Side-chain replacements in a minibinder against an Actinomadura anti-sigma factor antagonist

The target was an anti-sigma factor antagonist from Actinomadura, or possibly one domain of it.

Target sequence: MSQGKYRPAAPRPTPRDRRGNPPVPPLEINARKHGGRTVVRLRGELDIACSDELRRQLRSARAEHGEHVVLDLEDLEFMDSQGLSVIVGCYKAVTAAGGSLALAGPRPLVRRTLEITGLHRRIPVLPTLAEAVAAGPGPAAQGS

Starting minibinder sequence: GRVFLAAARRGKHRAALYYDPETRYFFVAIEDEDGEVFAQNALPLEDLGLLRQMIRHYERYFDPEDFRRIYEAAQAAYRREAGR

Folding the sequences together gives this model.
Amino acid sequence: MSQGKYRPAAPRPTPRDRRGNPPVPPLEINARKHGGRTVVRLRGELDIACSDELRRQLRSARAEHGEHVVLDLEDLEFMDSQGLSVIVGCYKAVTAAGGSLALAGPRPLVRRTLEITGLHRRIPVLPTLAEAVAAGPGPAAQGS
Amino acid sequence: GRVFLAAARRGKHRAALYYDPETRYFFVAIEDEDGEVFAQNALPLEDLGLLRQMIRHYERYFDPEDFRRIYEAAQAAYRREAGR
């Protein structure tokens, strides 16, 4: 009967509510097809509050636009270990599907986070979206 | 190892600032009351301006007065370590 009464996992922290507290800038996620790539633009802050949403949006974008993904980080102001986990998961998933992942335009704080973890050695990081699209994925997209 | 410097709390969670004198990194971790880490980030000591930006992100989750203490603790650690 009571075997399932282990202490539950702690609830995730949440931003302060909207009742007179400063508003939390949402992570804006925009996916589109561009230059033969699935371009996903991130604007705002990527942390535990939105990491599950980003995972879902990345899956949807890949299903709709293909497995050659560029994350446009030009307007991403912050990223923590939860954001890194999403990026690593996306990298593994697209690679398993024969696709690719590149990161475009990280600002200094986000770039430093990528560098400290060594992720920049595994996933291409280009200074701009245009360069990331032009550098190209590995194999051509299926059906092209 | 990491040395605890300061924290900001909200409910059962806190943002805890640590410094590791061997690696010379600051760490900011979001923890529950049992010490489980939900998210963390790290920056080298020389990137104090970026650390300030990172710490300011957490103001949205935690008490702003505690955040001031975290910021002051990071600055004090920077001044102590950068002069060595």

All structures and binding outcomes described here were computed, and none was measured by experiment.

Trial 1. Binder aspartate 47, a loop residue that formed a salt bridge with target Arg112, was changed to leucine. The variant was a far poorer predicted binder, and the starting design remained the current lead. The model could not place the variant reliably on the target, probably because leucine offered no negative charge to pair with the arginine.

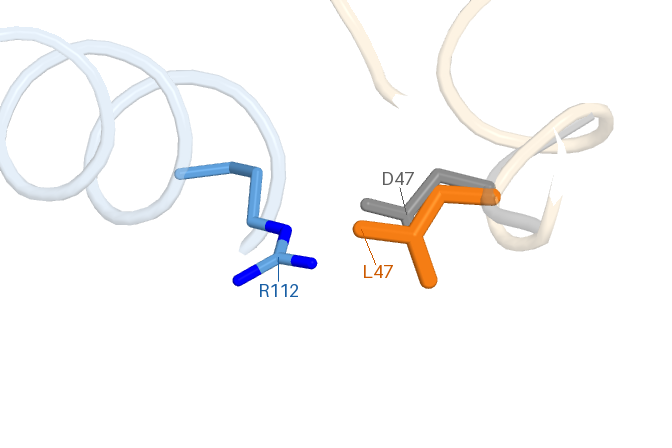
Binder aspartate 47 to leucine, overlaid on the earlier pose beside target Arg112, with the old side chain gray, the new one orange and the target blue. Only one of the repeated predictions is pictured each time, with dashes for its possible hydrogen bonds; the text counts only contacts that most of the models share.

Trial 2. Binder alanine 39 was changed to histidine and proline 64 to glutamine. Ala39, on strand 4, had grazed target Asp80, Ser81 and Gln82, while Pro64, on helix 2, had just reached target Arg16. The pair came out far behind in the prediction, with no dependable binding position. Histidine may have been too bulky for this site, although the loss of proline could also have contributed.

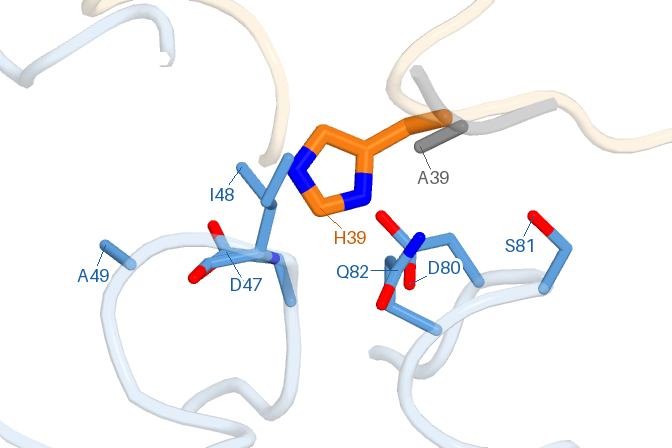
Binder alanine 39 to histidine, overlaid on the earlier pose near target Asp80, Ser81 and Gln82.

Trial 3. Two replacements were made in binder helix 1: leucine 50 to tyrosine and arginine 60 to glutamine. Leu50 had rested against target Pro108, Leu109 and Arg112. Arg60 had formed a salt bridge with target Glu45, touched target Val24 and shared a backbone hydrogen bond with target Arg16. By the model, the variant was far less likely to bind, and its placement was uncertain. Crowding by the tyrosine ring or loss of the charge pair could each explain this.

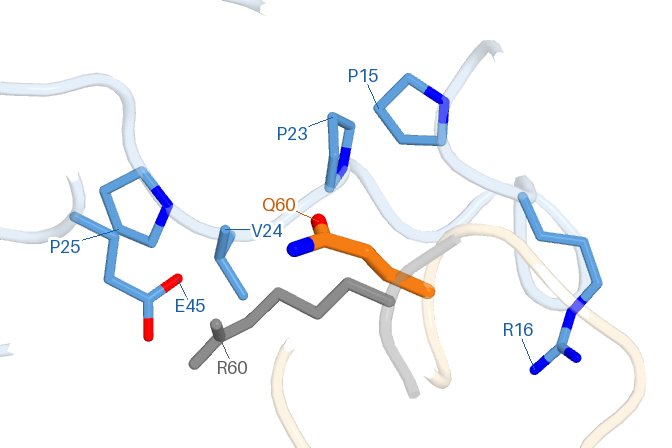
Binder arginine 60 to glutamine, with target residues including Arg16, Val24 and Glu45.

Trial 4. Binder arginine 10 and glutamine 40 were each changed to glutamate. From strand 1, Arg10 had hydrogen-bonded to the backbone of target Thr14 and lain against target Arg16, while Gln40, on strand 4, had bonded to target Ser81 through its own backbone. The pair was predicted to be harmless but brought no gain and was not kept. Glu10 had no stable target contact, whereas Glu40 preserved the backbone bonds, which may explain the tolerance. Binder Phe38, Asn41 and Gln53 lost their respective contacts with target Ile48, Thr113 and Leu109, suggesting that these were dispensable.

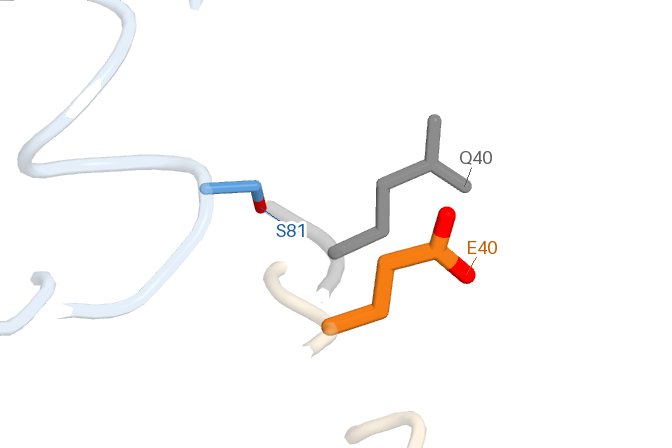
Binder glutamine 40 to glutamate, beside target Ser81.

Trial 5. Binder alanine 39, in light contact with target Asp80, Ser81 and Gln82, was changed to arginine. This replacement was predicted to be very harmful, and no reliable complex emerged. Although arginine might have paired with the target's Asp80, the result suggested that strand 4 lay too close to the target to admit a large side chain here, consistent with the histidine in trial 2.

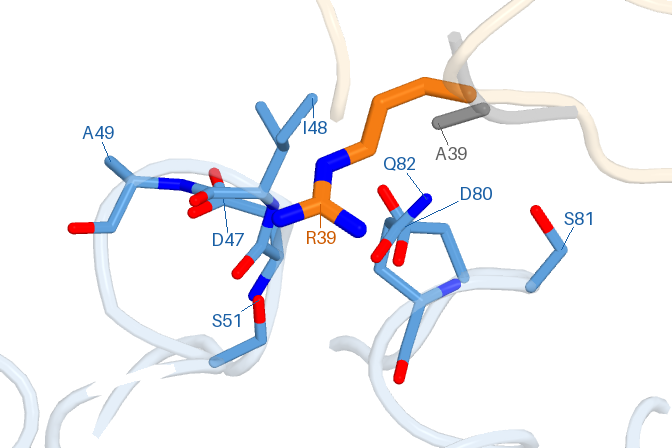
Binder alanine 39 to arginine, overlaid on the earlier pose near target Asp47, Ile48, Asp80 and Gln82.

Trial 6. Binder histidine 13 was changed to glutamate and glutamine 53 to asparagine. His13, on strand 2, had hydrogen-bonded to the backbone of target Pro11 and leaned on target Pro13, while Gln53, on helix 1, had touched target Leu109. The variant came out behind the current lead in the prediction and lacked a well-defined position. An acidic group may have suited the proline-rich target segment poorly, or asparagine may have weakened the binder's helix.

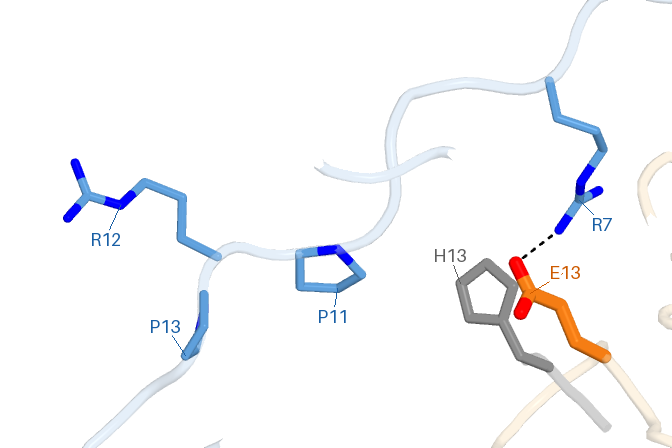
Binder histidine 13 to glutamate, with target Arg7, Pro11, Arg12 and Pro13.

Trial 7. Binder valine 3 was changed to arginine and tyrosine 25 to histidine. Val3, on strand 1, had made no lasting target contact, and Tyr25, on strand 3, had rested on target Ile116. The prediction was about level with the current lead, which was retained. Arg3 likewise found no steady partner, while His25 still met target Ile116, suggesting that either ring could cover it. Binder Phe38 and Asn41 lost their packing against target Ile48 and Asp80, respectively.

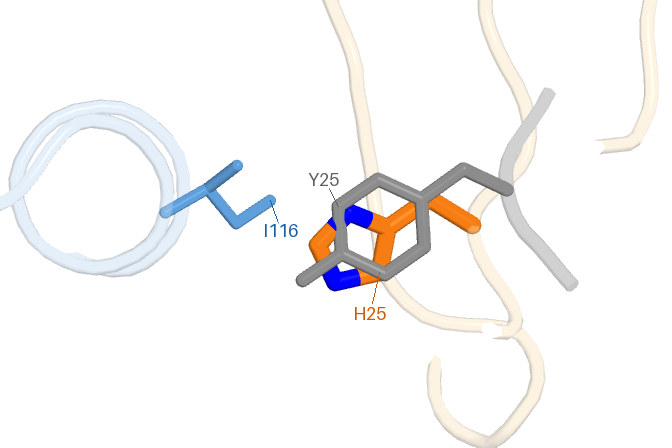
Binder tyrosine 25 to histidine, beside target Ile116.

Trial 8. Binder proline 44 was changed to glutamine and tyrosine 58 to leucine. Pro44, on strand 4, had lain against target Arg112, and Tyr58, on helix 1, against target Phe78. The result was a much poorer predicted binder with no trustworthy bound arrangement. The rigidity of proline or the broad ring of tyrosine may have supported the binding surface, but the trial did not separate the two.

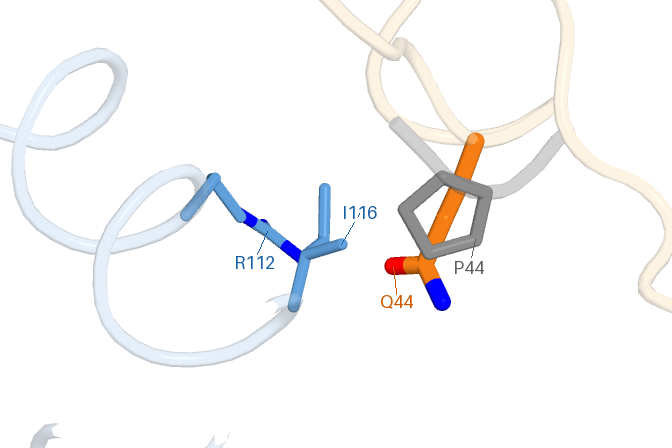
Binder proline 44 to glutamine, with target Arg112 and Ile116.

Trial 9. Binder aspartate 47, the salt-bridge partner of target Arg112, was changed to tryptophan. The variant fell far behind in the prediction and could not be positioned with confidence. An aromatic ring can stack against arginine, yet tryptophan fared much as leucine had, suggesting that this loop position needed a negative charge or could not accommodate hydrophobic bulk.

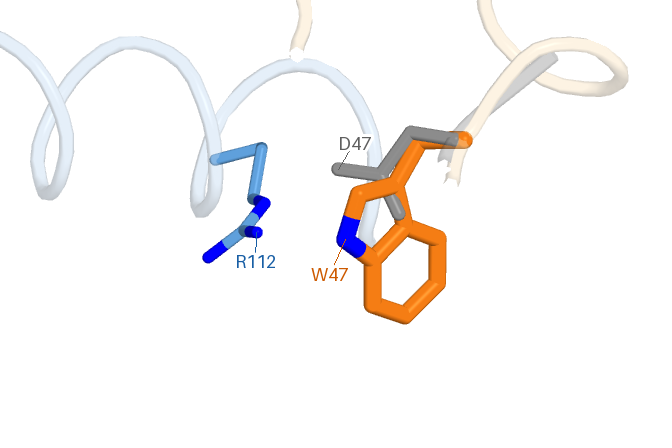
Binder aspartate 47 to tryptophan, overlaid on the earlier pose beside target Arg112.

Trial 10. Binder glutamine 40 was changed to methionine and glutamine 53 to arginine. The former had made backbone hydrogen bonds to target Ser81, and the latter had touched target Leu109. Together the replacements were predicted to be harmful. The binder shifted, leaving Met40 only brushing target Asp80 and Ser81, Arg53 scarcely reaching target Leu109, and binder Phe38 parted from target Ile48. Loss of the backbone bonds was a plausible cause, though either replacement could have prompted the shift.

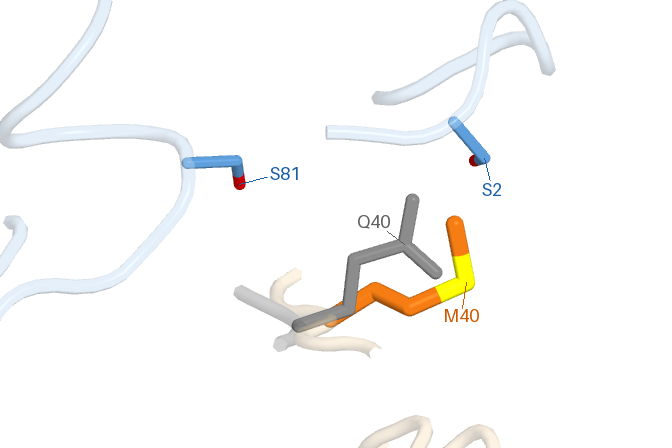
Binder glutamine 40 to methionine, with target Ser2 and Ser81.

Trial 11. Binder arginine 10, which had contacted target Thr14 and Arg16, was changed to glycine, and glutamine 40, bonded to target Ser81, to leucine. The model found this variant less likely to bind. Gly10 made no stable target contact, and Leu40 still bonded to target Ser81 but lost the backbone-to-backbone link. The losses elsewhere matched those tolerated in trial 4, so the missing link may have mattered, although glycine could also have loosened strand 1.

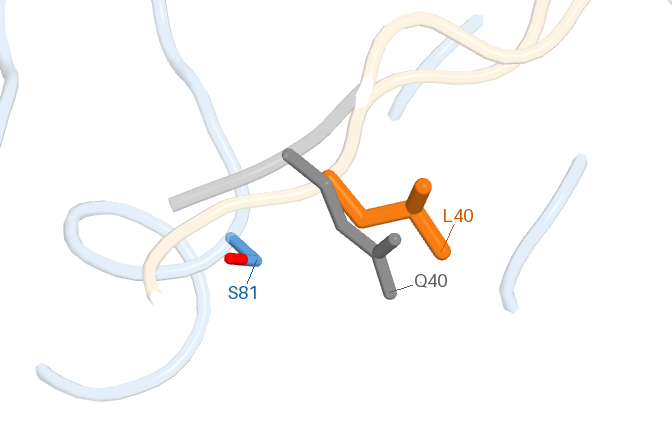
Binder glutamine 40 to leucine, beside target Ser81.

Trial 12. Binder histidine 13 was changed to methionine and tyrosine 58 to valine. His13 had engaged target Pro11 and Pro13, and Tyr58 had met target Phe78. The variant was a far poorer predicted binder, and its contacts could not be assigned reliably. As in trial 8, a large decline accompanied a smaller aliphatic residue at position 58, hinting that the tyrosine mattered, though neither trial changed it alone.

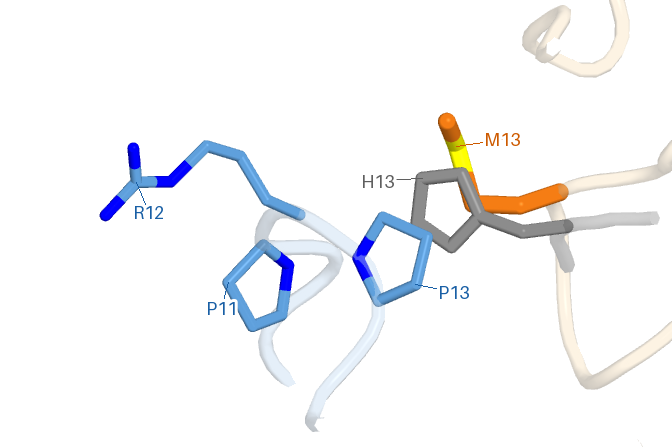
Binder histidine 13 to methionine, with target Pro11, Arg12 and Pro13.

Trial 13. Binder histidine 13, in contact with target Pro11 and Pro13, was changed to lysine, and glutamine 40, paired with target Ser81, to asparagine. Predicted binding was essentially unchanged, and the current lead stood. Lys13 had no persistent target contact, Asn40 kept the backbone bonds, and binder Phe38 and Gln53 again lost contact with target Ile48 and Leu109. The histidine's contacts thus seemed inessential, while polar residues at position 40 appeared to preserve the backbone pairing better than hydrophobic ones.

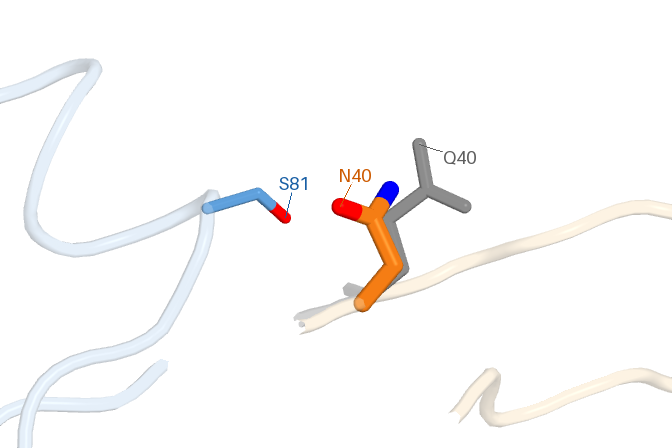
Binder glutamine 40 to asparagine, beside target Ser81.

Trial 14. Binder asparagine 41 was changed to leucine and phenylalanine 62 to valine. Asn41, on strand 4, had touched target Asp80 and hydrogen-bonded to target Thr113 and the backbone of target Met79. Phe62, in a loop, had only grazed target Arg16. The pair was predicted to be very harmful and gave no convincing complex. Leucine's side chain cannot hydrogen-bond to the target backbone, which was a plausible cause, but removing the phenylalanine may also have disturbed the binder's fold.

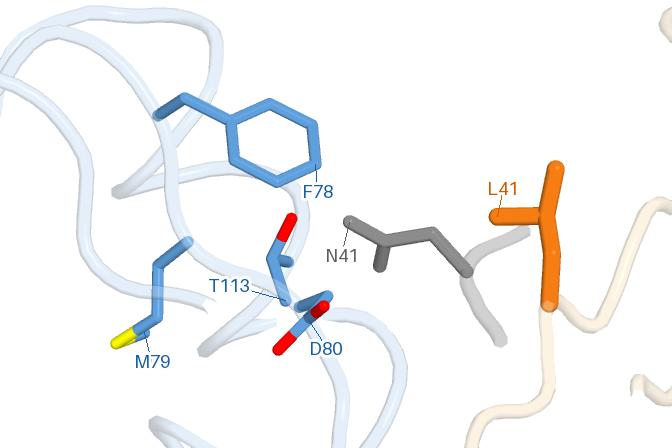
Binder asparagine 41 to leucine, overlaid on the earlier pose with target Phe78, Met79, Asp80 and Thr113.

Trial 15. Binder aspartate 47 was changed to serine and tyrosine 61 to phenylalanine. The aspartate had paired with target Arg112, while Tyr61, on helix 1, had lain against target Thr14 and Pro15 and hydrogen-bonded to the target's own Asp47. Binding became far less likely, by the model, and the binder's position was unresolved. Even a small polar residue at binder position 47 thus accompanied a large decline, pointing to the lost charge, although the missing tyrosine hydroxyl may have shared responsibility.

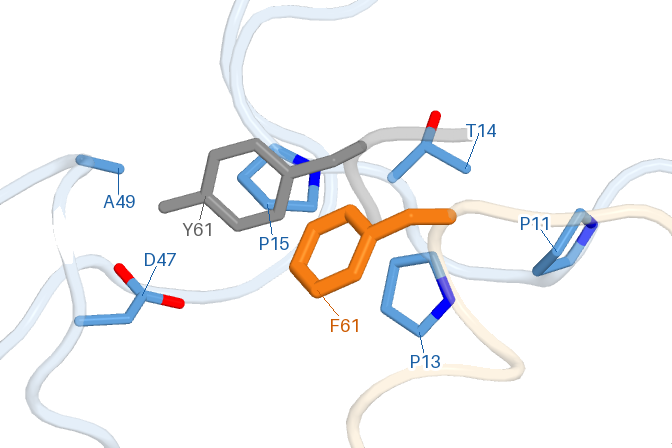
Binder tyrosine 61 to phenylalanine, with target residues including Thr14, Pro15 and Asp47.

Trial 16. Binder alanine 42 was changed to methionine and arginine 60 to tyrosine. Ala42, on strand 4, had lightly touched target Ile116, and Arg60 had engaged target Arg16, Val24 and Glu45. The variant came out far behind in the prediction, without a credible placement. Like trial 3, this removed the positive charge facing target Glu45, but crowding by methionine was also a possible explanation.

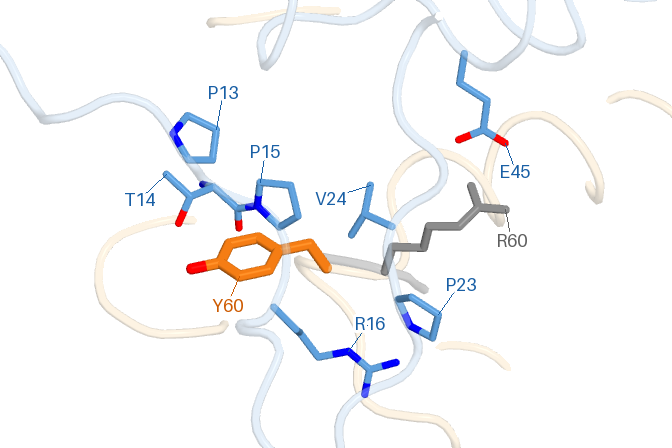
Binder arginine 60 to tyrosine, overlaid on the earlier pose near target Arg16, Val24 and Glu45.

Trial 17. Binder isoleucine 30 was changed to leucine and methionine 54 to valine. Ile30, on strand 3, had just reached target Pro13, and Met54, on helix 1, had rested against target Phe78 and Leu109. This variant was a far better predicted binder and became the current lead. Leu30 had no steady target contact, while Val54 kept the methionine's hydrophobic partners. Binder Asn41 gained packing against target Phe78 and lost its bond to target Thr113, and binder Tyr58 gained a hydrogen bond to target Asp80. The compact valine may have let its neighbours settle closer to the target, though Leu30 could also have helped through internal packing.

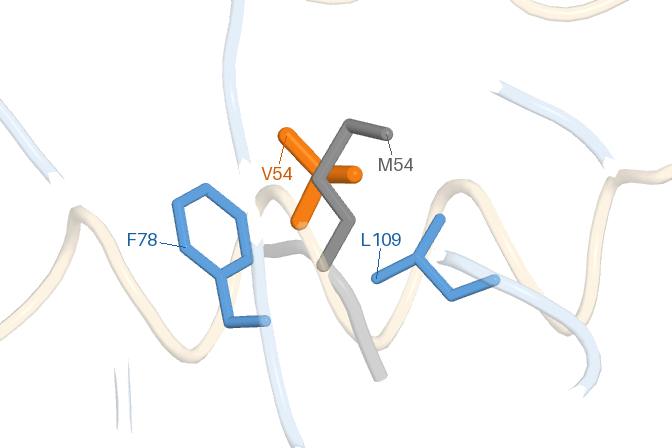
Binder methionine 54 to valine, with target Phe78 and Leu109.

Trial 18. Binder phenylalanine 38, on strand 4, was changed to leucine. In the current lead it had touched target Pro13 and hydrogen-bonded through its backbone to target Gln82. The replacement was predicted to be helpful and was carried forward. Leu38 kept the backbone bond but not the proline contact. Binder Leu43 also lost contact with target Arg112, and binder Tyr58 with target Phe78 and Asp80. These losses did not explain the gain, but they suggested that any need for Tyr58 lay in supporting the binder's fold.

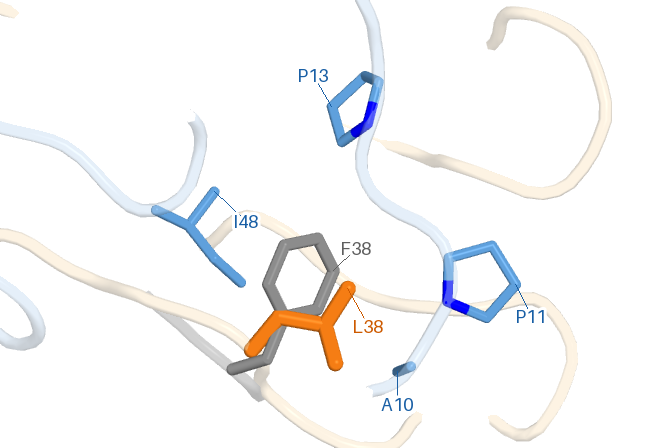
Binder phenylalanine 38 to leucine, with target Ala10, Pro11, Pro13 and Ile48.

Trial 19. In binder helix 2, phenylalanine 67 was changed to leucine and tyrosine 71 to tryptophan. Neither had been in sustained contact with the target. The pair came out ahead in the prediction and was kept. The new residues also lacked stable target contacts, but binder His13, Arg60 and Tyr61 gained packing against target Pro11, Pro26 and Asp47, respectively. The benefit was probably indirect, with one or both replacements adjusting the packing behind the binding face.

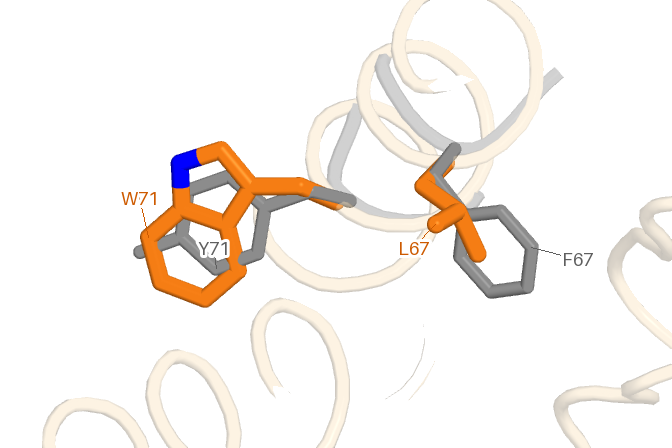
Binder phenylalanine 67 to leucine and tyrosine 71 to tryptophan, with no target residue near enough to be drawn.

The best design overall came from trial 19 and carried isoleucine 30 to leucine, phenylalanine 38 to leucine, methionine 54 to valine, phenylalanine 67 to leucine and tyrosine 71 to tryptophan. It was a far better predicted binder than the starting design, and its interface was modelled with confidence.

Final sequence: GRVFLAAARRGKHRAALYYDPETRYFFVALEDEDGEVLAQNALPLEDLGLLRQVIRHYERYFDPEDLRRIWEAAQAAYRREAGR

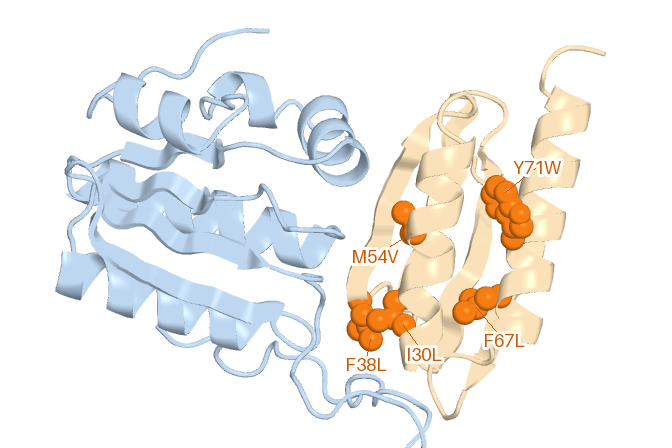
The whole final complex, with the target pale blue, the binder pale orange and the side chains that differ from the start as orange spheres.

The predictions favored a binder that laid strand 4 along target residues 79 to 82. The backbones of binder Leu38 and Gln40 bonded to target Gln82 and Ser81, and the side chain of binder Asn41 bonded to the backbone of target Met79. Along this strand, the model preferred leucine to phenylalanine at position 38 and a small residue at 39, while paired replacements suggested polar residues at 40 and 41. Beside the strand, binder Leu43, Leu50 and Val54 covered the hydrophobic patch around target Phe78 and Leu109, where aliphatic side chains of modest size appeared suitable. Binder Tyr25 and Pro44 covered target Ile116.

The predictions also favored complementary charges around that patch. The clearest case was an acidic residue at binder position 47 facing target Arg112, joined in the final design by binder Glu46. On helix 1, Arg60 paired with target Glu45, Tyr61 hydrogen-bonded to target Asp47, and His57, which was never varied, bonded to both. Binder positions 3, 10, 13 and 25 tolerated at least one substitute, and replacements away from the interface could improve predicted binding. The model argued most directly against removing the charge at binder position 47 or adding bulk at 39. Less certainly, because these replacements came in pairs, it disfavored hydrophobic residues at 40 or 41, a smaller aliphatic residue at 58 and loss of the arginine at 60.